# Side-chain replacements in a nanobody designed against acylphosphatase

The target was acylphosphatase from Candidatus Marinimicrobia: MKINVKMTVQGVVQGVGFRYFAMRKAAMFQVFGFVQNLDNGDVYIEAEGEEGLVNDFVREIQIGPMFGTVTDVIKNRSEKLVGYHRFEVRF

The starting nanobody, numbered sequentially along its chain, was: QVQLQESGGGLVQPGGSLTLSCAASGYTESILVMGWFRQAPGKENEGVAAIKIKTGVLTYADSVKGRFTISRDNAKDTVYLRMNSLKPEDTAIYYCASAQRRRGTGIGELYWGQGTQVTVSS

In silico complex, binder last:
């Protein structure tokens, strides 16, 4: 079963390699969507794929890159898919 | 505003040991994380080990767990990477890195040293 998860990642998460970390993990778990820095210092991610793999991806995002600090992740899970075919950095 | 100086690199035989050190200077009071990245020829940078300054929490790459140990000397703003059981695949330039919070925002600033070469050769 495929799911879509939208995440707002809070903490010290910009300027610490988070977007690159997200791209590497998305490739690992065959997750599609995007990652984007928000003006308020948060990171926004949409992730879509097989439920078990998306859940693993979400778990990795909650850990974050070695030099970042994730303090909270606001999640919105849906079974309605957007239909992403790649994972990209949006500016 | 923060300067990082690595030392301790060199040539070592497989199975050998080496300790890297990194001294931070300048405005060090806002450092949140210190640690090490490495870059091997033809490969992307890999995070090796890090220590969160306030909590003491240690993080290691799976490729080095059980062989490498990161530690910190609080009195000197210095971190160390003790590398044991070295393998040829550990050959890389090792960069000290620090992350600190930009004042007034949640945005991190990542600083890198100039690197120190570690070569493991038989």
């Amino acid at each position: 079963m495929k799911i879509n998860v939208k995440m707002t990642v809070q903490g010290v998460v910009q300027g610490v390699g988070f977007r690159y970390f997200a791209m590497r993990k998305a490739a690992m778990f065959q997750v599609f969507g995007f990652v984007q820095n928000l003006d308020n210092g948060d990171v926004y991610i949409e992730a879509e794929g097989e439920e078990g793999l998306v859940n693993d991806f979400v778990r990795e995002i909650q850990i974050g890159p070695m030099f970042g600090t994730v303090t909270d992740v606001i999640k919105n899970r849906s079974e309605k898919l957007v239909g992403y075919h790649r994972f990209e950095v949006r500016f | 505003q923060v300067q990082l100086q690595e030392s301790g690199g060199g040539l070592v035989q497989p199975g050998g040991s080496l300790t890297l050190s990194c001294a931070a200077s300048g405005y060090t009071e806002s450092i949140l994380v210190m640690g090490w990245f490495r870059q091997a020829p033809g490969k992307e940078n890999e995070g090796v080990a890090a220590i969160k300054i306030k909590t003491g929490v240690l993080t290691y790459a799976d490729s080095v767990k059980g062989r490498f140990t990161i530690s910190r000397d609080n009195a000197k703003d210095t971190v160390y990477l003790r590398m044991n059981s070295l393998k040829p695949e550990d050959t890389a330039i090792y960069y000290c890195a620090s992350a600190q919070r930009r004042r007034g925002t949640g945005i991190g600033e990542l600083y890198w040293g100039q690197g120190t070469q570690v070569t493991v050769s038989s």

All structures, and every gain, loss or lack of change in binding, were computed rather than measured.

Candidate 1. With E to S at position 29 and V to I at 33 (CDR1), K to R at 54 (CDR2) and Q to T at 100 (CDR3), predicted binding held steady. The longer I33 kept valine's contact with target F67 and also reached target G68. The other positions had no lasting contact before or after. The starting sequence remained the working design.

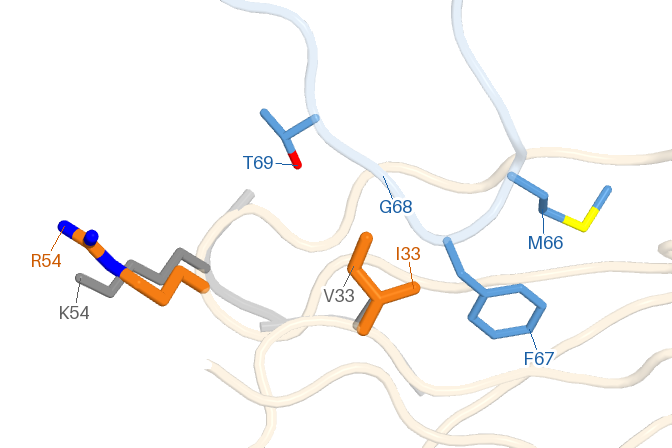
V to I at 33 and K to R at 54 are shown with target M66 to T69, with old side chains gray, new ones orange and target residues blue. Dashes in these pictures mark polar contacts in a single prediction; a bond that most other predictions lack is treated as absent in the text.

Candidate 2. With G to Q at position 35 (CDR1) applied, predicted binding was greatly reduced. G35 had only grazed target F67, and the variant could not be placed reliably on the target. Glycine has no side chain, so it probably left room that glutamine's polar arm could not occupy without crowding the site.

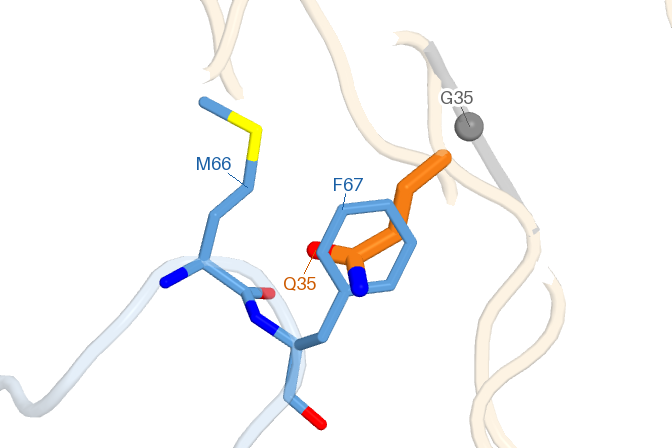
G to Q at 35, laid onto the earlier pose, is shown with target M66 and F67.

Candidate 3. Swapping in A to F at position 97, I to S at 107 and L to I at 110, all in CDR3, left a far weaker predicted binder. A97 and L110 had rested against target F67, and I107 against target Q14. No dependable complex emerged. A ring at 97 may have crowded F67, but the replacements were not tested separately.

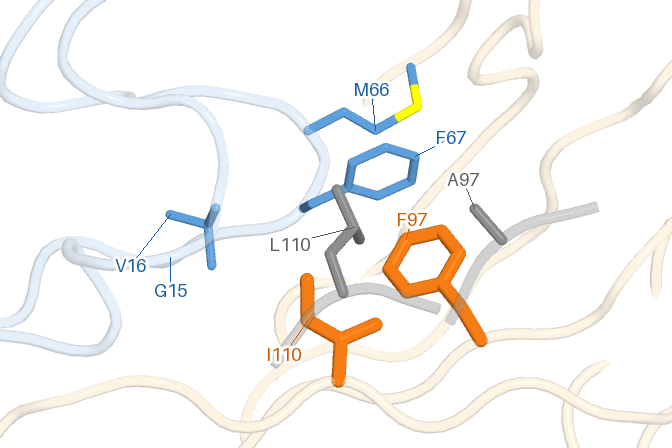
L to I at 110 and A to F at 97 are shown with target G15, V16, M66 and F67.

Candidate 4. Following A to T at position 99 (CDR3), the complex showed essentially unchanged predicted binding. Alanine had leaned on target F67, whereas threonine, which carries a hydroxyl, hydrogen-bonded to that residue's backbone. The exchange of nonpolar for polar contact was apparently an even one, and it was not adopted.

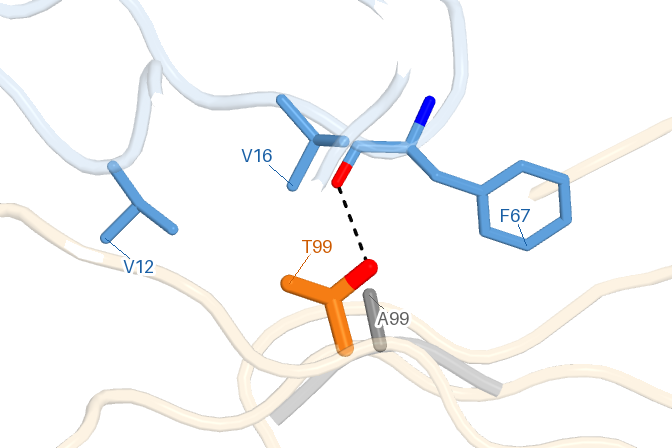
A to T at 99 is shown with target V12, V16 and F67.

Candidate 5. Introducing V to L at position 33 and G to F at 35 (CDR1), with E to D at 109 and L to F at 110 (CDR3), gave much looser predicted binding. Positions 33, 35 and 110 had all bordered target F67, while E109 had brushed target G15. The variant's placement was uncertain, plausibly because so much bulk had been added around one target ring.

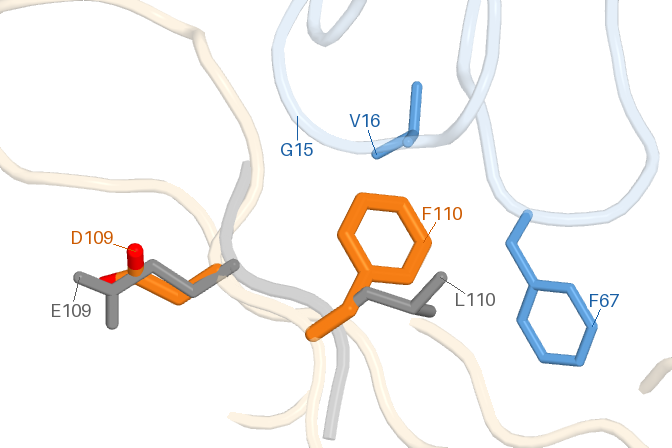
L to F at 110 and E to D at 109, laid onto the earlier pose, are shown with target G15, V16 and F67.

Candidate 6. With V to I at position 33 (CDR1), and A to T at 99 and R to I at 102 (CDR3), predicted binding improved. I33 again spanned target F67 and G68, and T99 again bonded to the F67 backbone. Position 102 had no lasting contact in either form. Since I33 and T99 had each appeared in a neutral candidate, the gain may have come from their pairing or indirectly from I102. This became the working design.

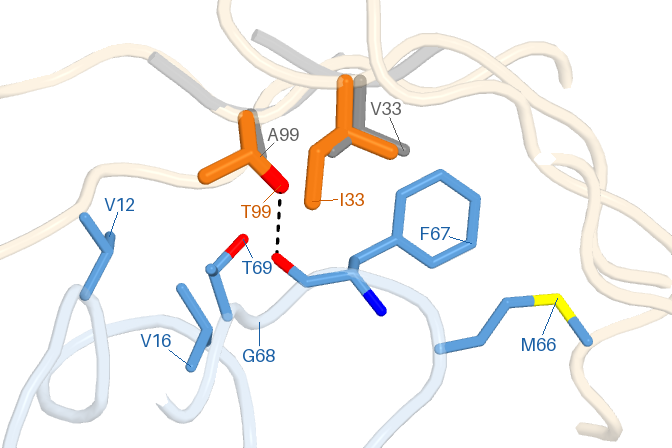
V to I at 33 and A to T at 99 are shown with target V12, V16 and M66 to T69.

Candidate 7. With T to V at position 59 (CDR2) applied, predicted binding was maintained. The two similarly shaped side chains both lay against target M66, suggesting that the hydroxyl was dispensable. Binder K52 gained hydrogen bonds to target T69 and the G68 backbone, without net benefit, and T59 stayed.

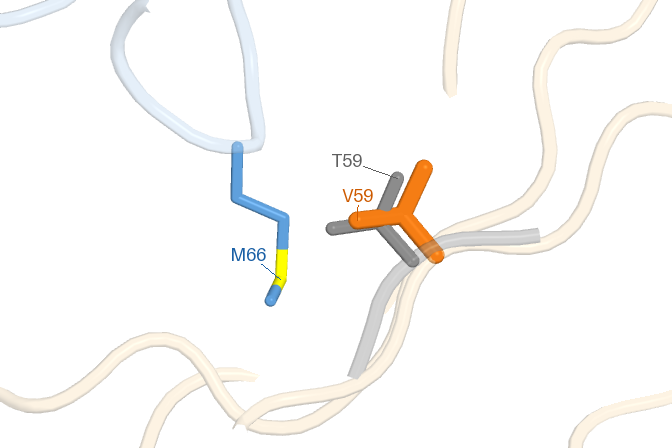
T to V at 59 is shown with target M66.

Candidate 8. Swapping in K to R at position 54 (CDR2), with T to L at 99, I to R at 102 and E to V at 109 (CDR3), left a weaker predicted binder. L99 gave up the hydrogen bond to target F67 for nonpolar contact with target V12 and V16, and binder F37 gained contact with F67. Position 109 lost its light touch on target G15, while 54 and 102 remained free of steady contact. The lost bond may have mattered, though the return of R102 confounded that reading.

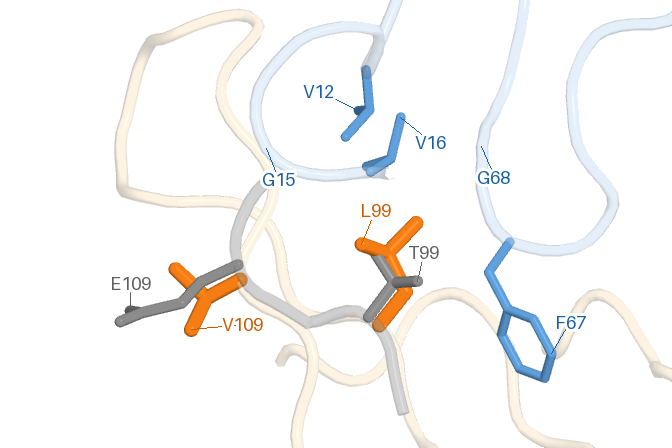
T to L at 99 and E to V at 109 are shown with target V12, G15, V16, F67 and G68.

Candidate 9. Following V to T at position 57 (CDR2), with G to N at 106 and E to I at 109 (CDR3), predicted binding was about the same. G106 had skimmed target G11 to Q14 and G41, whereas N106 settled against G11. Position 109 still brushed target G15, and 57 stayed clear of the target. Asparagine thus seemed tolerable at 106, but nothing was retained.

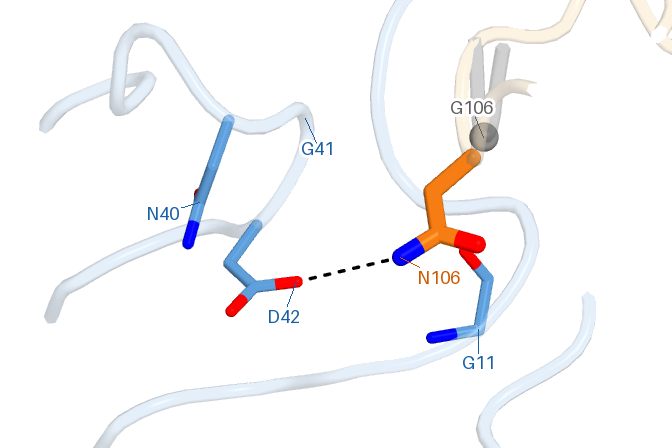
G to N at 106 is shown with target G11 and N40 to D42.

Candidate 10. Introducing I to L at position 33 and G to E at 35 (CDR1), with G to S at 106 (CDR3), gave far looser predicted binding. The earlier contacts, near target F67 and Q14, could not be traced in the unreliable model. E35, a charged near-twin of the earlier glutamine, was the likeliest cause.

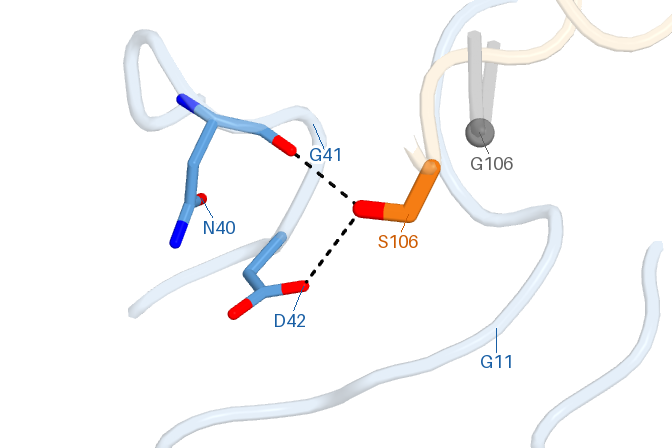
G to S at 106 is shown with target G11 and N40 to D42.

Candidate 11. With I to L at position 33 and G to L at 35 (CDR1), and L to V at 110 (CDR3), predicted binding weakened sharply. All three positions had adjoined target F67, and no trustworthy arrangement was found. Nonpolar leucine did not rescue position 35 in this combination, consistent with a problem of size rather than polarity.

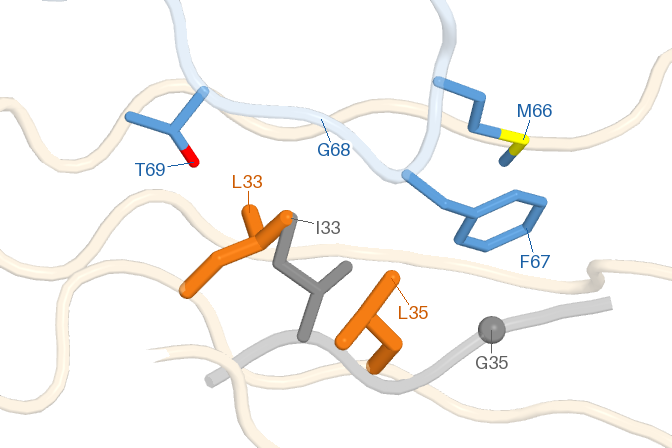
I to L at 33 and G to L at 35 are shown with target M66 to T69.

Candidate 12. With L to M at position 110 (CDR3) applied, predicted binding was enhanced. Leucine had contacted target F67, and methionine reached target V16 as well. Binder F37 also gained contact with F67, and binder R101 with target V12. The flexible, unbranched side chain probably fitted this nonpolar patch more closely. M110 entered the working design.

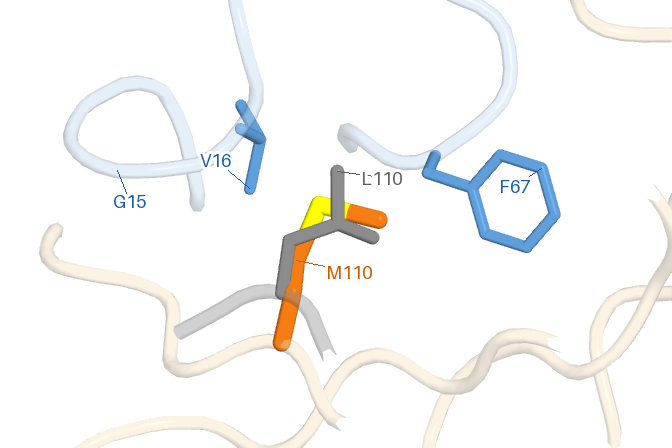
L to M at 110 is shown with target G15, V16 and F67.

Candidate 13. Swapping in I to L at position 33 and G to I at 35 (CDR1), A to Y at 50 (CDR2) and G to Q at 108 (CDR3) left a much weaker predicted binder, with no well-defined orientation. I33 and G35 had flanked target F67, A50 had met target M66 and F67, and G108 had bonded backbone to backbone with target Q14. Enlarging any of the small residues could have obstructed this close approach.

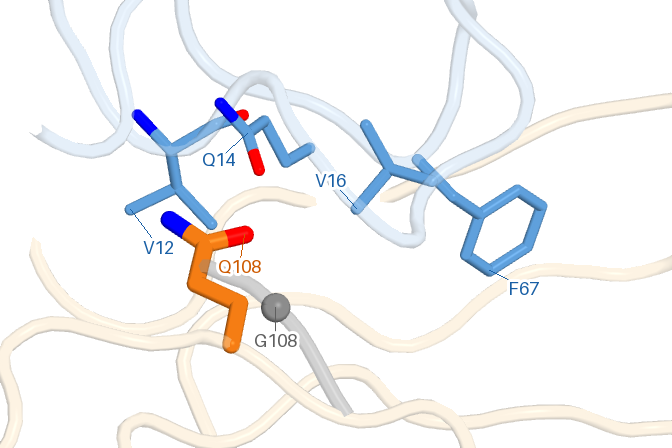
G to Q at 108, laid onto the earlier pose, is shown with target V12, Q14, V16 and F67.

Candidate 14. Following G to R at position 35 (CDR1), with G to Y at 106 and I to T at 107 (CDR3), the complex showed severely impaired predicted binding. In the working design, G106 now formed backbone hydrogen bonds with target V13 and Q14, and I107 lay against Q14. The variant could not be positioned with assurance, and R35 beside target F67 might alone have accounted for that.

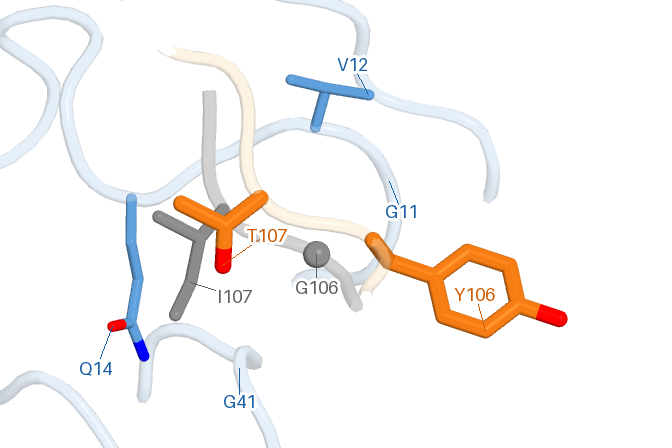
G to Y at 106 and I to T at 107, laid onto the earlier pose, are shown with target G11, V12, Q14 and G41.

Candidate 15. Introducing L to F at position 32 (CDR1) gave looser predicted binding. Leucine by then only grazed target V12, whereas phenylalanine pressed against both V12 and target T69. The added contact did not explain the loss, and L32 stayed.

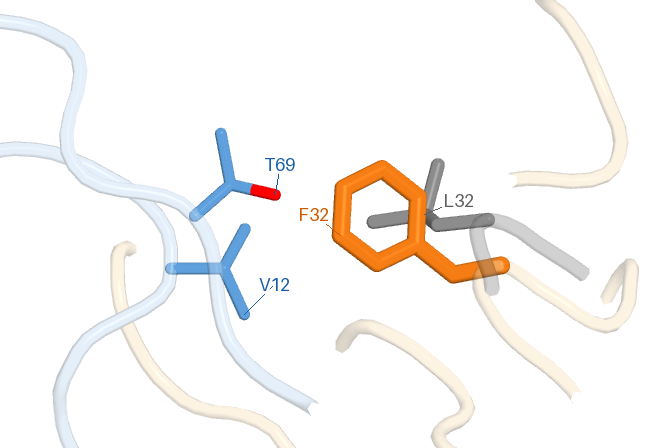
L to F at 32 is shown with target V12 and T69.

Candidate 16. With K to Q at position 52 (CDR2), and A to D at 97, I to L at 107 and G to L at 108 (CDR3), predicted binding weakened greatly. K52 had brushed target G68 and T69, A97 had met target F67, and I107 and G108 had held target Q14. No reliable complex was obtained. A charge beside F67 or added bulk at 108 could have been responsible.

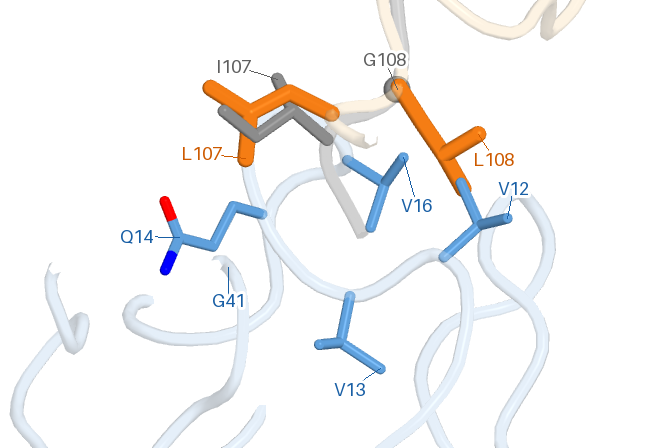
G to L at 108 and I to L at 107, laid onto the earlier pose, are shown with target V12 to Q14, V16 and G41.

Candidate 17. With M to I at position 34 (CDR1), K to R at 54 (CDR2), and Q to T at 100 and E to I at 109 (CDR3) applied, predicted binding was enhanced. Position 34 still grazed target F67, T100 newly brushed target V12, and 54 and 109 had no lasting contact before or after. These small differences did not account for the gain, and no replacement could be singled out. All four joined the working design.

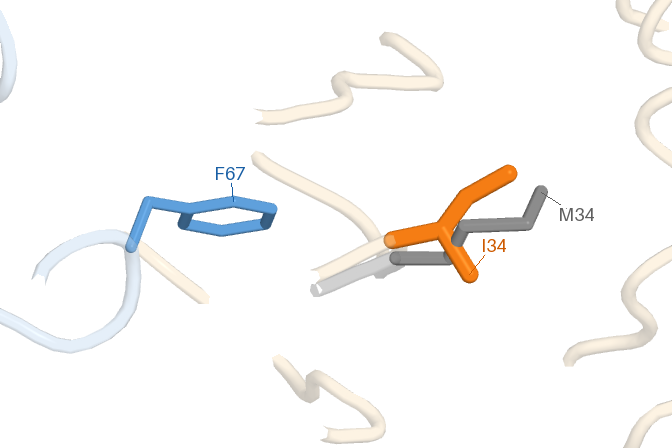
M to I at 34 is shown with target F67.

Candidate 18. Swapping in I to V at position 107 (CDR3) left an equally good predicted binder. Both branched side chains rested against target Q14, suggesting that isoleucine's extra carbon contributed little. I107 was kept.

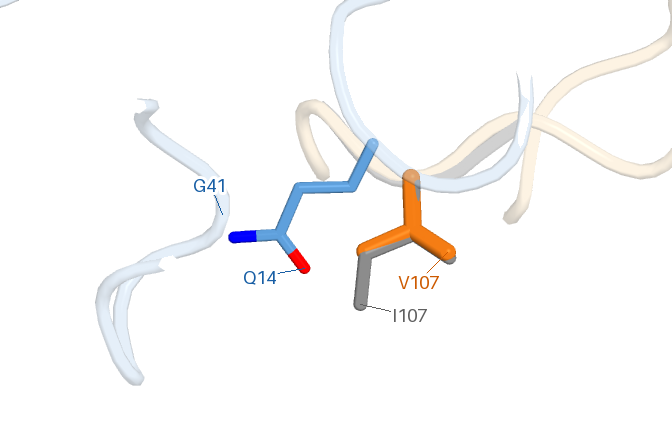
I to V at 107 is shown with target Q14 and G41.

Candidate 17 was the best design overall and was predicted to bind far better than the start. It combined the replacements of candidates 6, 12 and 17: QVQLQESGGGLVQPGGSLTLSCAASGYTESILIIGWFRQAPGKENEGVAAIKIRTGVLTYADSVKGRFTISRDNAKDTVYLRMNSLKPEDTAIYYCASTTRIRGTGIGIMYWGQGTQVTVSS

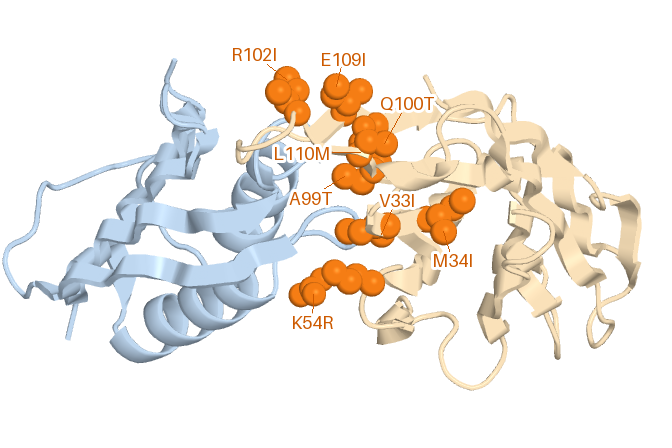
The final complex is shown with the target pale blue, the binder pale orange and side chains differing from the start as orange spheres.

The predictions favored a largely nonpolar cradle for target F67, built from binder I33, F37, A50, A97 and M110, with the methionine also reaching target V16 and T99 bonding to the F67 backbone. Along the target loop containing Q14, they favored backbone hydrogen bonds from binder G106 and G108, with isoleucine or valine between them. Binder A50 and threonine or valine at 59 covered target M66, R101 met target V12, and framework E44 hydrogen-bonded to target Y20.

The clearest thing to avoid was a side chain at binder position 35, since every candidate bearing one fared far worse in the predictions. Phenylalanine at 32 was also disfavored, and larger residues at 50, 97 and 108 were suspect, though tried only alongside other replacements. Overall, the predictions favored leaving room for target F67 and fitting closely around it.